The target is the copper-sensing transcriptional repressor CsoR from Clostridiaceae bacterium.

Target sequence: MKSRNKANELINLLKTARGQIDAIIEMVRDGKYCVDILVQLSAVQGIIKKSTITILENQIEKCLFDSTEDAEDRENKIKEIILAVKNCIKA

Starting minibinder sequence: SEEEEEEEELIEAILAILRKLLKRVVKMAGGSNSRKIREIEEAMAEVSKSEDPVEAVVKILFAIMEVKKEAKKAKKK

Predicted complex (target, then binder):
């Protein structure tokens, strides 16, 4: 139940990003002013960033409440996930 | 620099996550572990001054996990 709600939250963020990308495509086709298009691209970047943070939050919660792994393995996985999110946001 | 600002944003997002999780664990603890909880809150406040903020947030997560374990033992009573 809880994991289903978290998966739905991420899916909804991604659906929002998809809809905004579709709108940007139409702006390009309509010849909209480039600064307006850039503003909308920045909004998509924000949603992708929020999506990566949502993934991180889900993994931290799993580490805290659901994990059956050794403490050392959990620590290494969390560090790995933080690094992956850092690299994703940096790009 | 943009890289330093992006890392600071990530660390703040992780701290927001940890604060939410600590609130849940404090409710489970029902007043127990108050000393450890204060130490965790103090550690959170010091992360921005740390030379290695990623290590600091991982240590804080481990400390929250320890409070959760002890609260689970107390819950049986």
């Amino acid at each position: 139940m809880k994991s289903r709600n978290k998966a739905n939250e991420l899916i909804n963020l991604l659906k929002t990003a998809r809809g905004q990308i579709d709108a940007i495509i139409e702006m390009v086709r309509d010849g909209k002013y480039c600064v307006d298009i850039l503003v909308q691209l920045s909004a998509v970047q924000g949603i992708i960033k929020k999506s990566t943070i949502t993934i991180l939050e889900n993994q931290i919660e799993k580490c805290l409440f659901d994990s059956t792994e050794d403490a050392e393995d959990r620590e290494n996985k969390i560090k790995e996930i933080i690094l992956a999110v850092k690299n994703c946001i940096k790009a | 620099s943009e890289e330093e600002e992006e890392e600071e944003e990530l660390i703040e997002a992780i701290l927001a996550i940890l604060r939410k999780l600590l609130k849940r664990v404090v409710k489970m603890a029902g007043g127990s572990n108050s000393r450890k909880i204060r130490e965790i809150e103090e550690a959170m406040a010091e992360v921005s001054k740390s030379e290695d903020p990623v290590e600091a947030v991982v240590k804080i997560l481990f400390a929250i996990m320890e409070v959760k374990k002890e609260a689970k033992k107390a819950k049986k009573k």

All structures and binding changes here are computed predictions, not experimental observations.

## Trial 1

What does Lys68Tyr do in the binder's third helix? Predicted affinity is about the same, so the starting design remains the incumbent. Tyrosine lies against the target's Leu64 and Phe65, just as lysine does, and its ring finds no new partner.

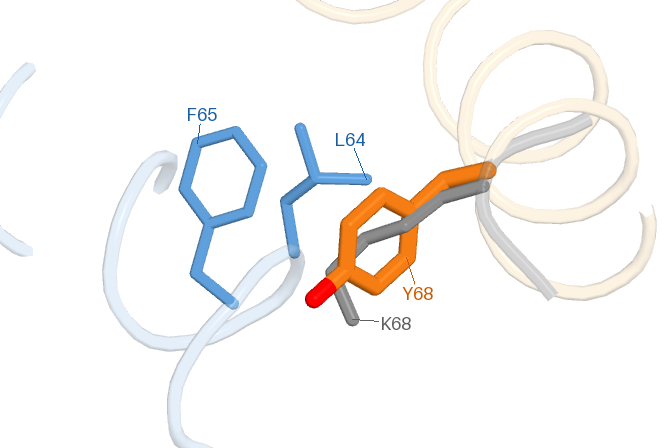
Lys68Tyr beside target Leu64 and Phe65, with the old side chain gray, the new one orange and target residues blue. Dashes in these pictures mark polar contacts in a single prediction; some don't hold up in repeat predictions, and the text doesn't count them.

## Trial 2

How does Leu21Phe fare in the first helix? It gives a better predicted binder and becomes the incumbent. Leucine reaches the target's Glu61 and Leu64, while phenylalanine also covers Glu57, Ile60 and Phe65. The binder's Val25 now meets Phe65 too. The broad ring probably fills this partly hydrophobic surface more completely.

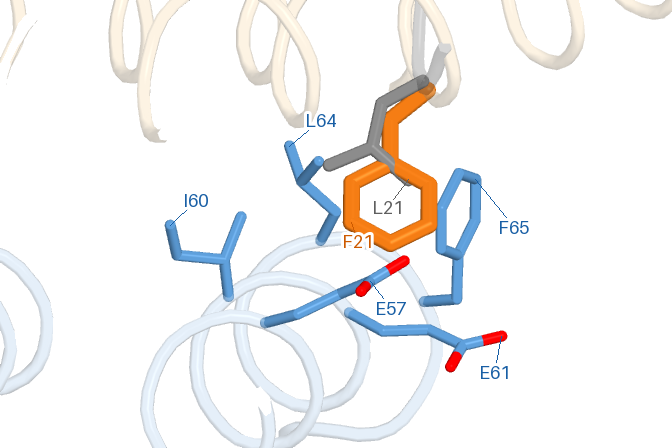
Leu21Phe with target Glu57, Ile60, Glu61, Leu64 and Phe65.

## Trial 3

What about Phe62Met in the third helix? Predicted affinity is higher, and the swap is kept. Methionine retains the target's Ala71 and Glu75 but gives up Arg74, and the binder's Met65 loses target Cys63. A flexible chain may fit more easily here, though the contacts do not explain the gain.

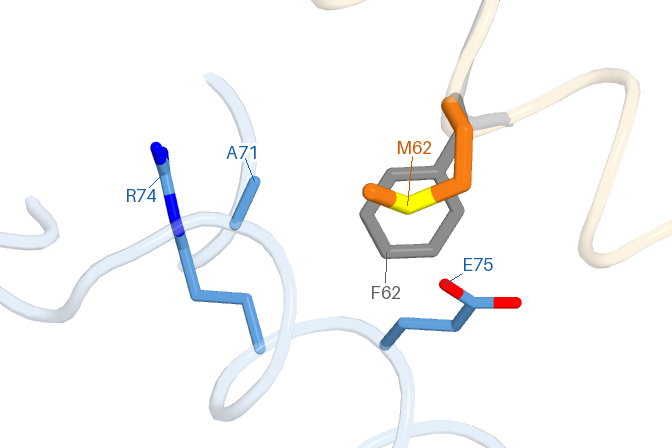
Phe62Met with target Ala71, Arg74 and Glu75.

## Trial 4

What comes of Glu2Ser/Glu6Ala/Met65Arg? The result is a better predicted binder, and all three swaps carry forward. Position 2 has no lasting target contact before or after, and position 6 only grazes the target's Ile89. Met65 rests against target Arg74, whereas Arg65 hydrogen-bonds to the backbone of Cys63 and contacts Cys63 and Ala71. That bond may outweigh the like charge of nearby Arg74, but no single swap can be credited.

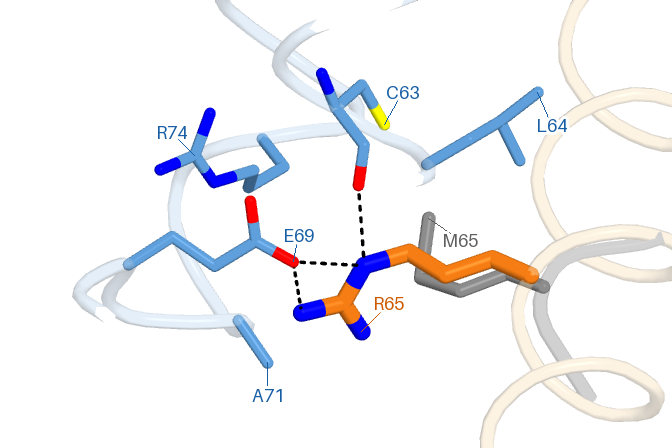
Met65Arg with target Cys63, Leu64, Glu69, Ala71 and Arg74.

## Trial 5

How does Lys68Tyr behave in this background? Predicted affinity again holds level, and Lys68 stays. Both side chains lean on the target's Phe65, so the ring seems to offer nothing beyond lysine's hydrocarbon stem.

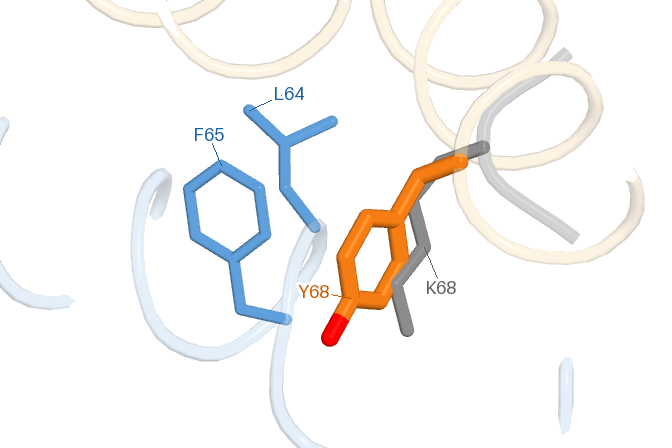
Lys68Tyr with target Leu64 and Phe65.

## Trial 6

What happens with Glu55Asp in the third helix? Predicted affinity is essentially unchanged, and the incumbent stands. The shorter acid keeps the salt bridge to the target's Lys79 and no longer sits near the like-charged Glu75. Easing that repulsion apparently matters little.

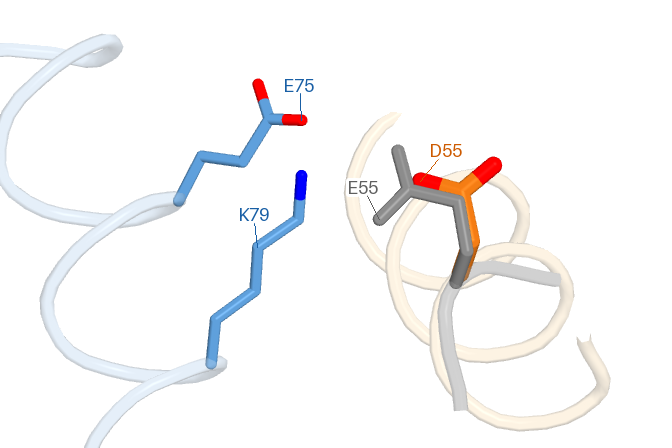
Glu55Asp with target Glu75 and Lys79.

## Trial 7

Does Lys72Arg make a difference? It yields a comparable predicted binder and is not kept. Lysine only brushes Ser67 in a target loop, and arginine makes no steady contact, so little seems to be at stake.

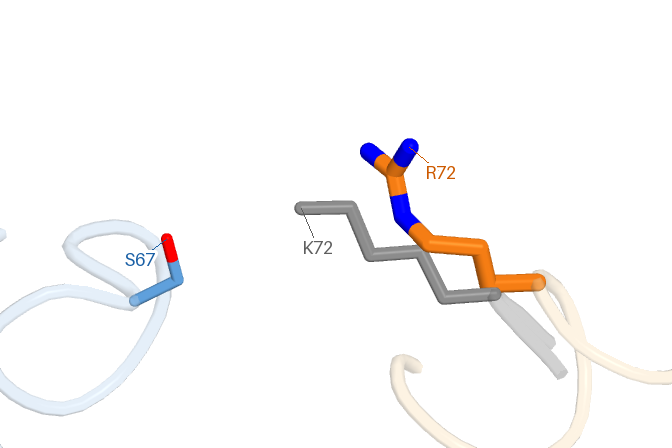
Lys72Arg near target Ser67.

## Trial 8

What does Asn33Leu do in a binder loop? Predicted affinity stays about level, and Asn33 remains. Neither residue engages the target, leaving the added hydrophobic surface without a partner there.

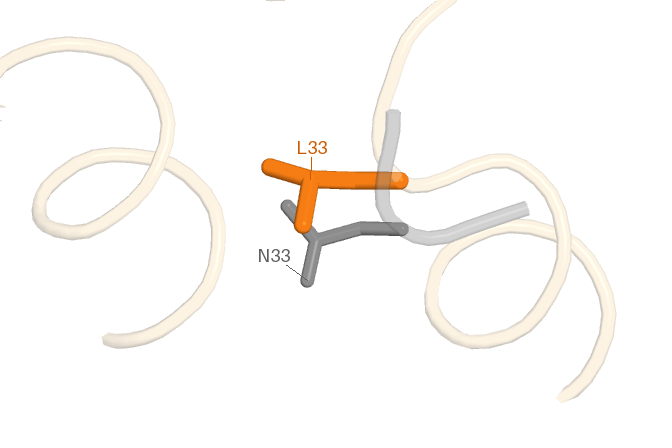
Asn33Leu, with no target residue close enough to be drawn.

## Trial 9

How does Leu18Met/Glu55Gln/Leu61Phe compare? It is a poorer predicted binder and is set aside. Position 18 loses its faint touch on the target's Ile60, and position 55 trades its salt bridge with Lys79 for a hydrogen bond. Phe61 keeps target Cys63, Leu64 and Ile78 but exchanges Ile60 for Arg74. The binder's Arg65 also loses its backbone hydrogen bond. The ring may crowd it, though any of the swaps could contribute.

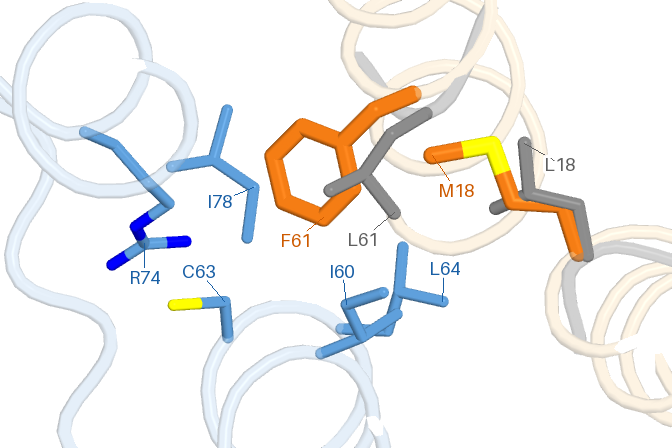
Leu61Phe and Leu18Met with target Ile60, Cys63, Leu64, Arg74 and Ile78.

## Trial 10

What follows from Leu10Ile in the first helix? Predicted affinity hardly moves, so Leu10 stays. Isoleucine keeps the target's Val85 and Lys86, drops Ile89 and picks up Leu56 and Ile82. This looks like an even exchange of hydrophobic contacts.

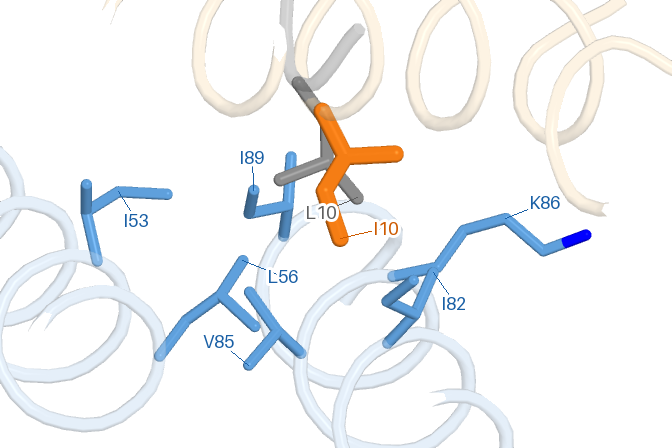
Leu10Ile with target Ile53, Leu56, Ile82, Val85, Lys86 and Ile89.

## Trial 11

And Leu10Val/Val58Ile/Leu61Phe? Predicted affinity is lower, and the incumbent holds. The smaller Val10 loses the target's Ile89, Ile58 adds Ile82, and Phe61 keeps leucine's partners. The binder's Arg65 again loses its bond to target Cys63. Both designs with Phe61 share this loss, which casts suspicion on the ring without isolating it.

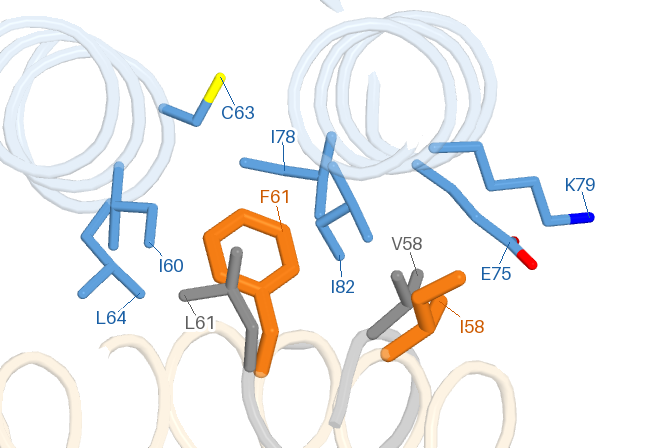
Leu61Phe and Val58Ile with target Ile60, Cys63, Leu64, Glu75, Ile78, Lys79 and Ile82.

## Trial 12

What is the effect of Glu9Gln in the first helix? The design is a similar predicted binder, and Glu9 is retained. Neutral glutamine gives up the salt bridge to the target's Lys49 and only skims Ile89. That ion pair therefore seems dispensable.

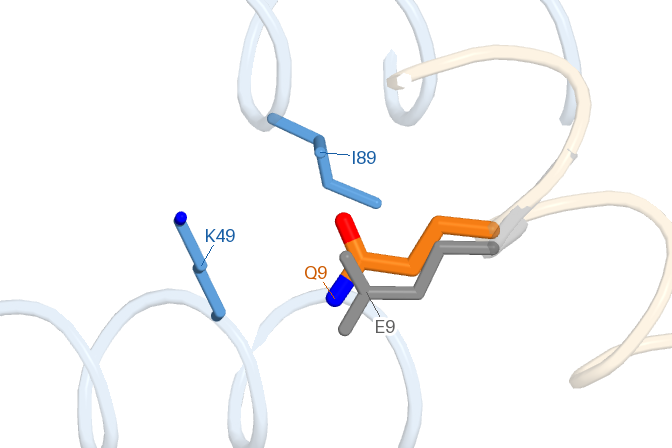
Glu9Gln with target Lys49 and Ile89.

## Trial 13

Where does Phe21Trp lead? Predicted affinity is lower, so Phe21 stays. Despite its size, tryptophan loses the target's Glu57 and Ile60. The binder's Arg24 loses its salt bridge to Glu61, and both Arg24 and Val25 part from Phe65. The double ring is probably too bulky to settle here without disturbing its neighbors.

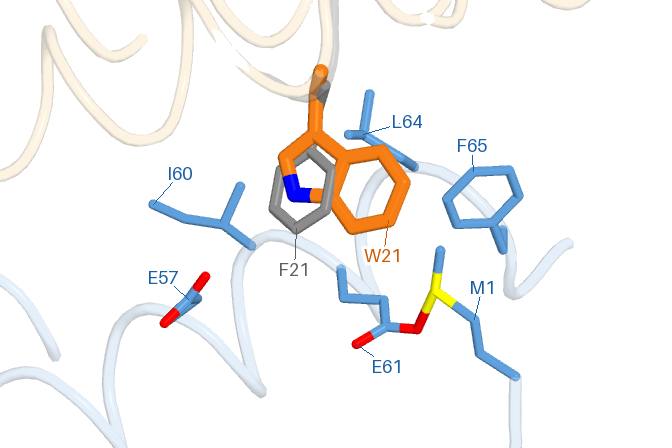
Phe21Trp with target Met1, Glu57, Ile60, Glu61, Leu64 and Phe65.

## Trial 14

How does Phe21Tyr/Leu61Gly/Arg65Gln turn out? It is a far poorer predicted binder and is discarded. Tyr21 gains a hydrogen bond to the target's Glu61 but loses Glu57. Gly61 abandons target Ile60, Cys63 and Ile78 and scarcely reaches Leu64, while Gln65 contacts Leu64 but lacks arginine's backbone bond. Glycine likely leaves a hydrophobic cavity and weakens the helix, although the swaps' effects cannot be separated.

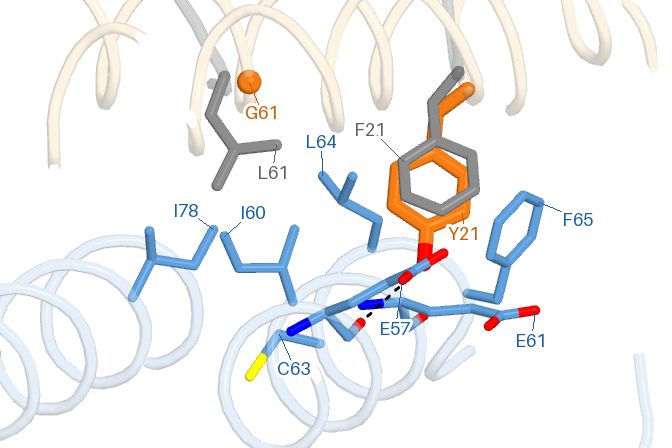
Phe21Tyr and Leu61Gly with target Glu57, Ile60, Glu61, Cys63, Leu64, Phe65 and Ile78.

## Trial 15

What does Arg65Ile do alone? Predicted affinity is lower, and Arg65 is kept. Isoleucine nestles against the target's Cys63 and Leu64, but loses Ala71 and cannot hydrogen-bond through its side chain. The binder's Leu61 also loses Cys63. Arginine's reach and backbone bond appear to be worth more than this nonpolar contact.

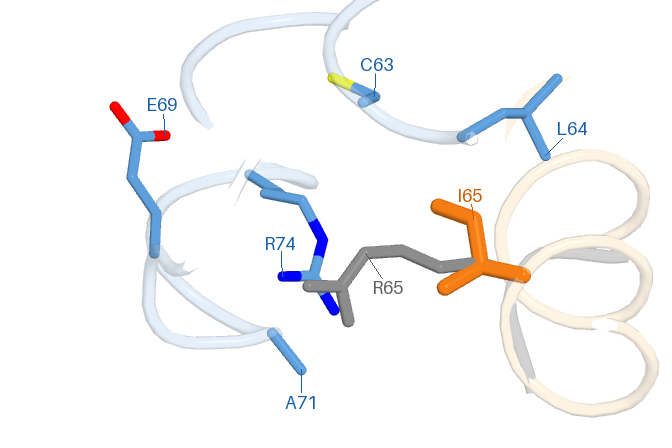
Arg65Ile with target Cys63, Leu64, Glu69, Ala71 and Arg74.

## Trial 16

What happens with Phe21Leu, which restores the starting residue? The design is a poorer predicted binder, and the incumbent remains. Leucine keeps the target's Glu61 and Leu64 but loses Glu57, Ile60 and Phe65. This mirrors trial 2 and suggests that the ring's wider coverage matters in both backgrounds.

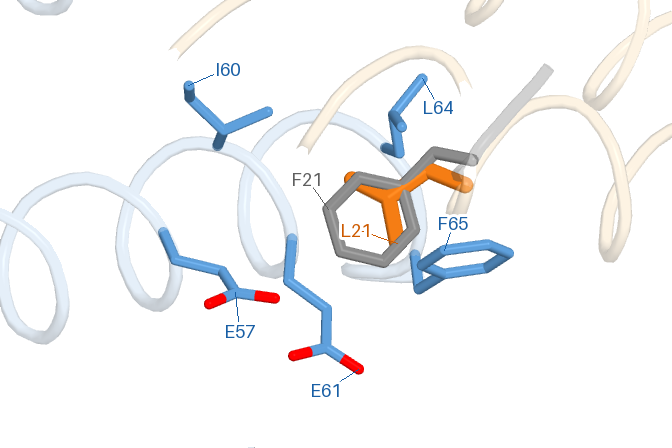
Phe21Leu with target Glu57, Ile60, Glu61, Leu64 and Phe65.

## What the target wants

The best design overall comes from trial 4 and carries Glu2Ser/Glu6Ala/Leu21Phe/Phe62Met/Met65Arg. Its predicted affinity is far higher than the start's, and its interface is modelled with confidence.

Final sequence: SSEEEAEEELIEAILAILRKFLKRVVKMAGGSNSRKIREIEEAMAEVSKSEDPVEAVVKILMAIREVKKEAKKAKKK

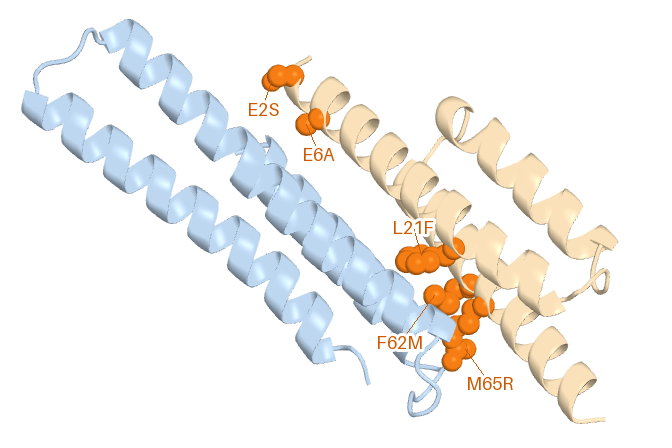
The final complex, with the target pale blue, the binder pale orange and side chains that differ from the start as orange spheres.

The predictions favor a hydrophobic face on the binder's first and third helices. Leu10, Ile14, Ile17, Phe21, Val54, Leu61 and Ile64 cover the target's Leu56, Ile60, Leu64, Phe65, Ile78, Ile82 and Val85. Fit counts for more than bulk: position 21 prefers phenylalanine to leucine or tryptophan, position 62 prefers methionine to phenylalanine, and position 10 accepts leucine or isoleucine. At position 65, arginine is favored over isoleucine, probably for its bond to the backbone of target Cys63.

Salt bridges flank this face, joining binder Glu7, Lys20, Arg24 and Glu55 to target Lys86, Glu57, Glu61 and Lys79, respectively. The swaps tried alone at binder positions 9, 33, 55, 68 and 72 leave predicted affinity much the same. The predictions argue against changes that dislodge Arg24 or Arg65, and against phenylalanine or glycine at position 61, though those two appear only alongside other swaps.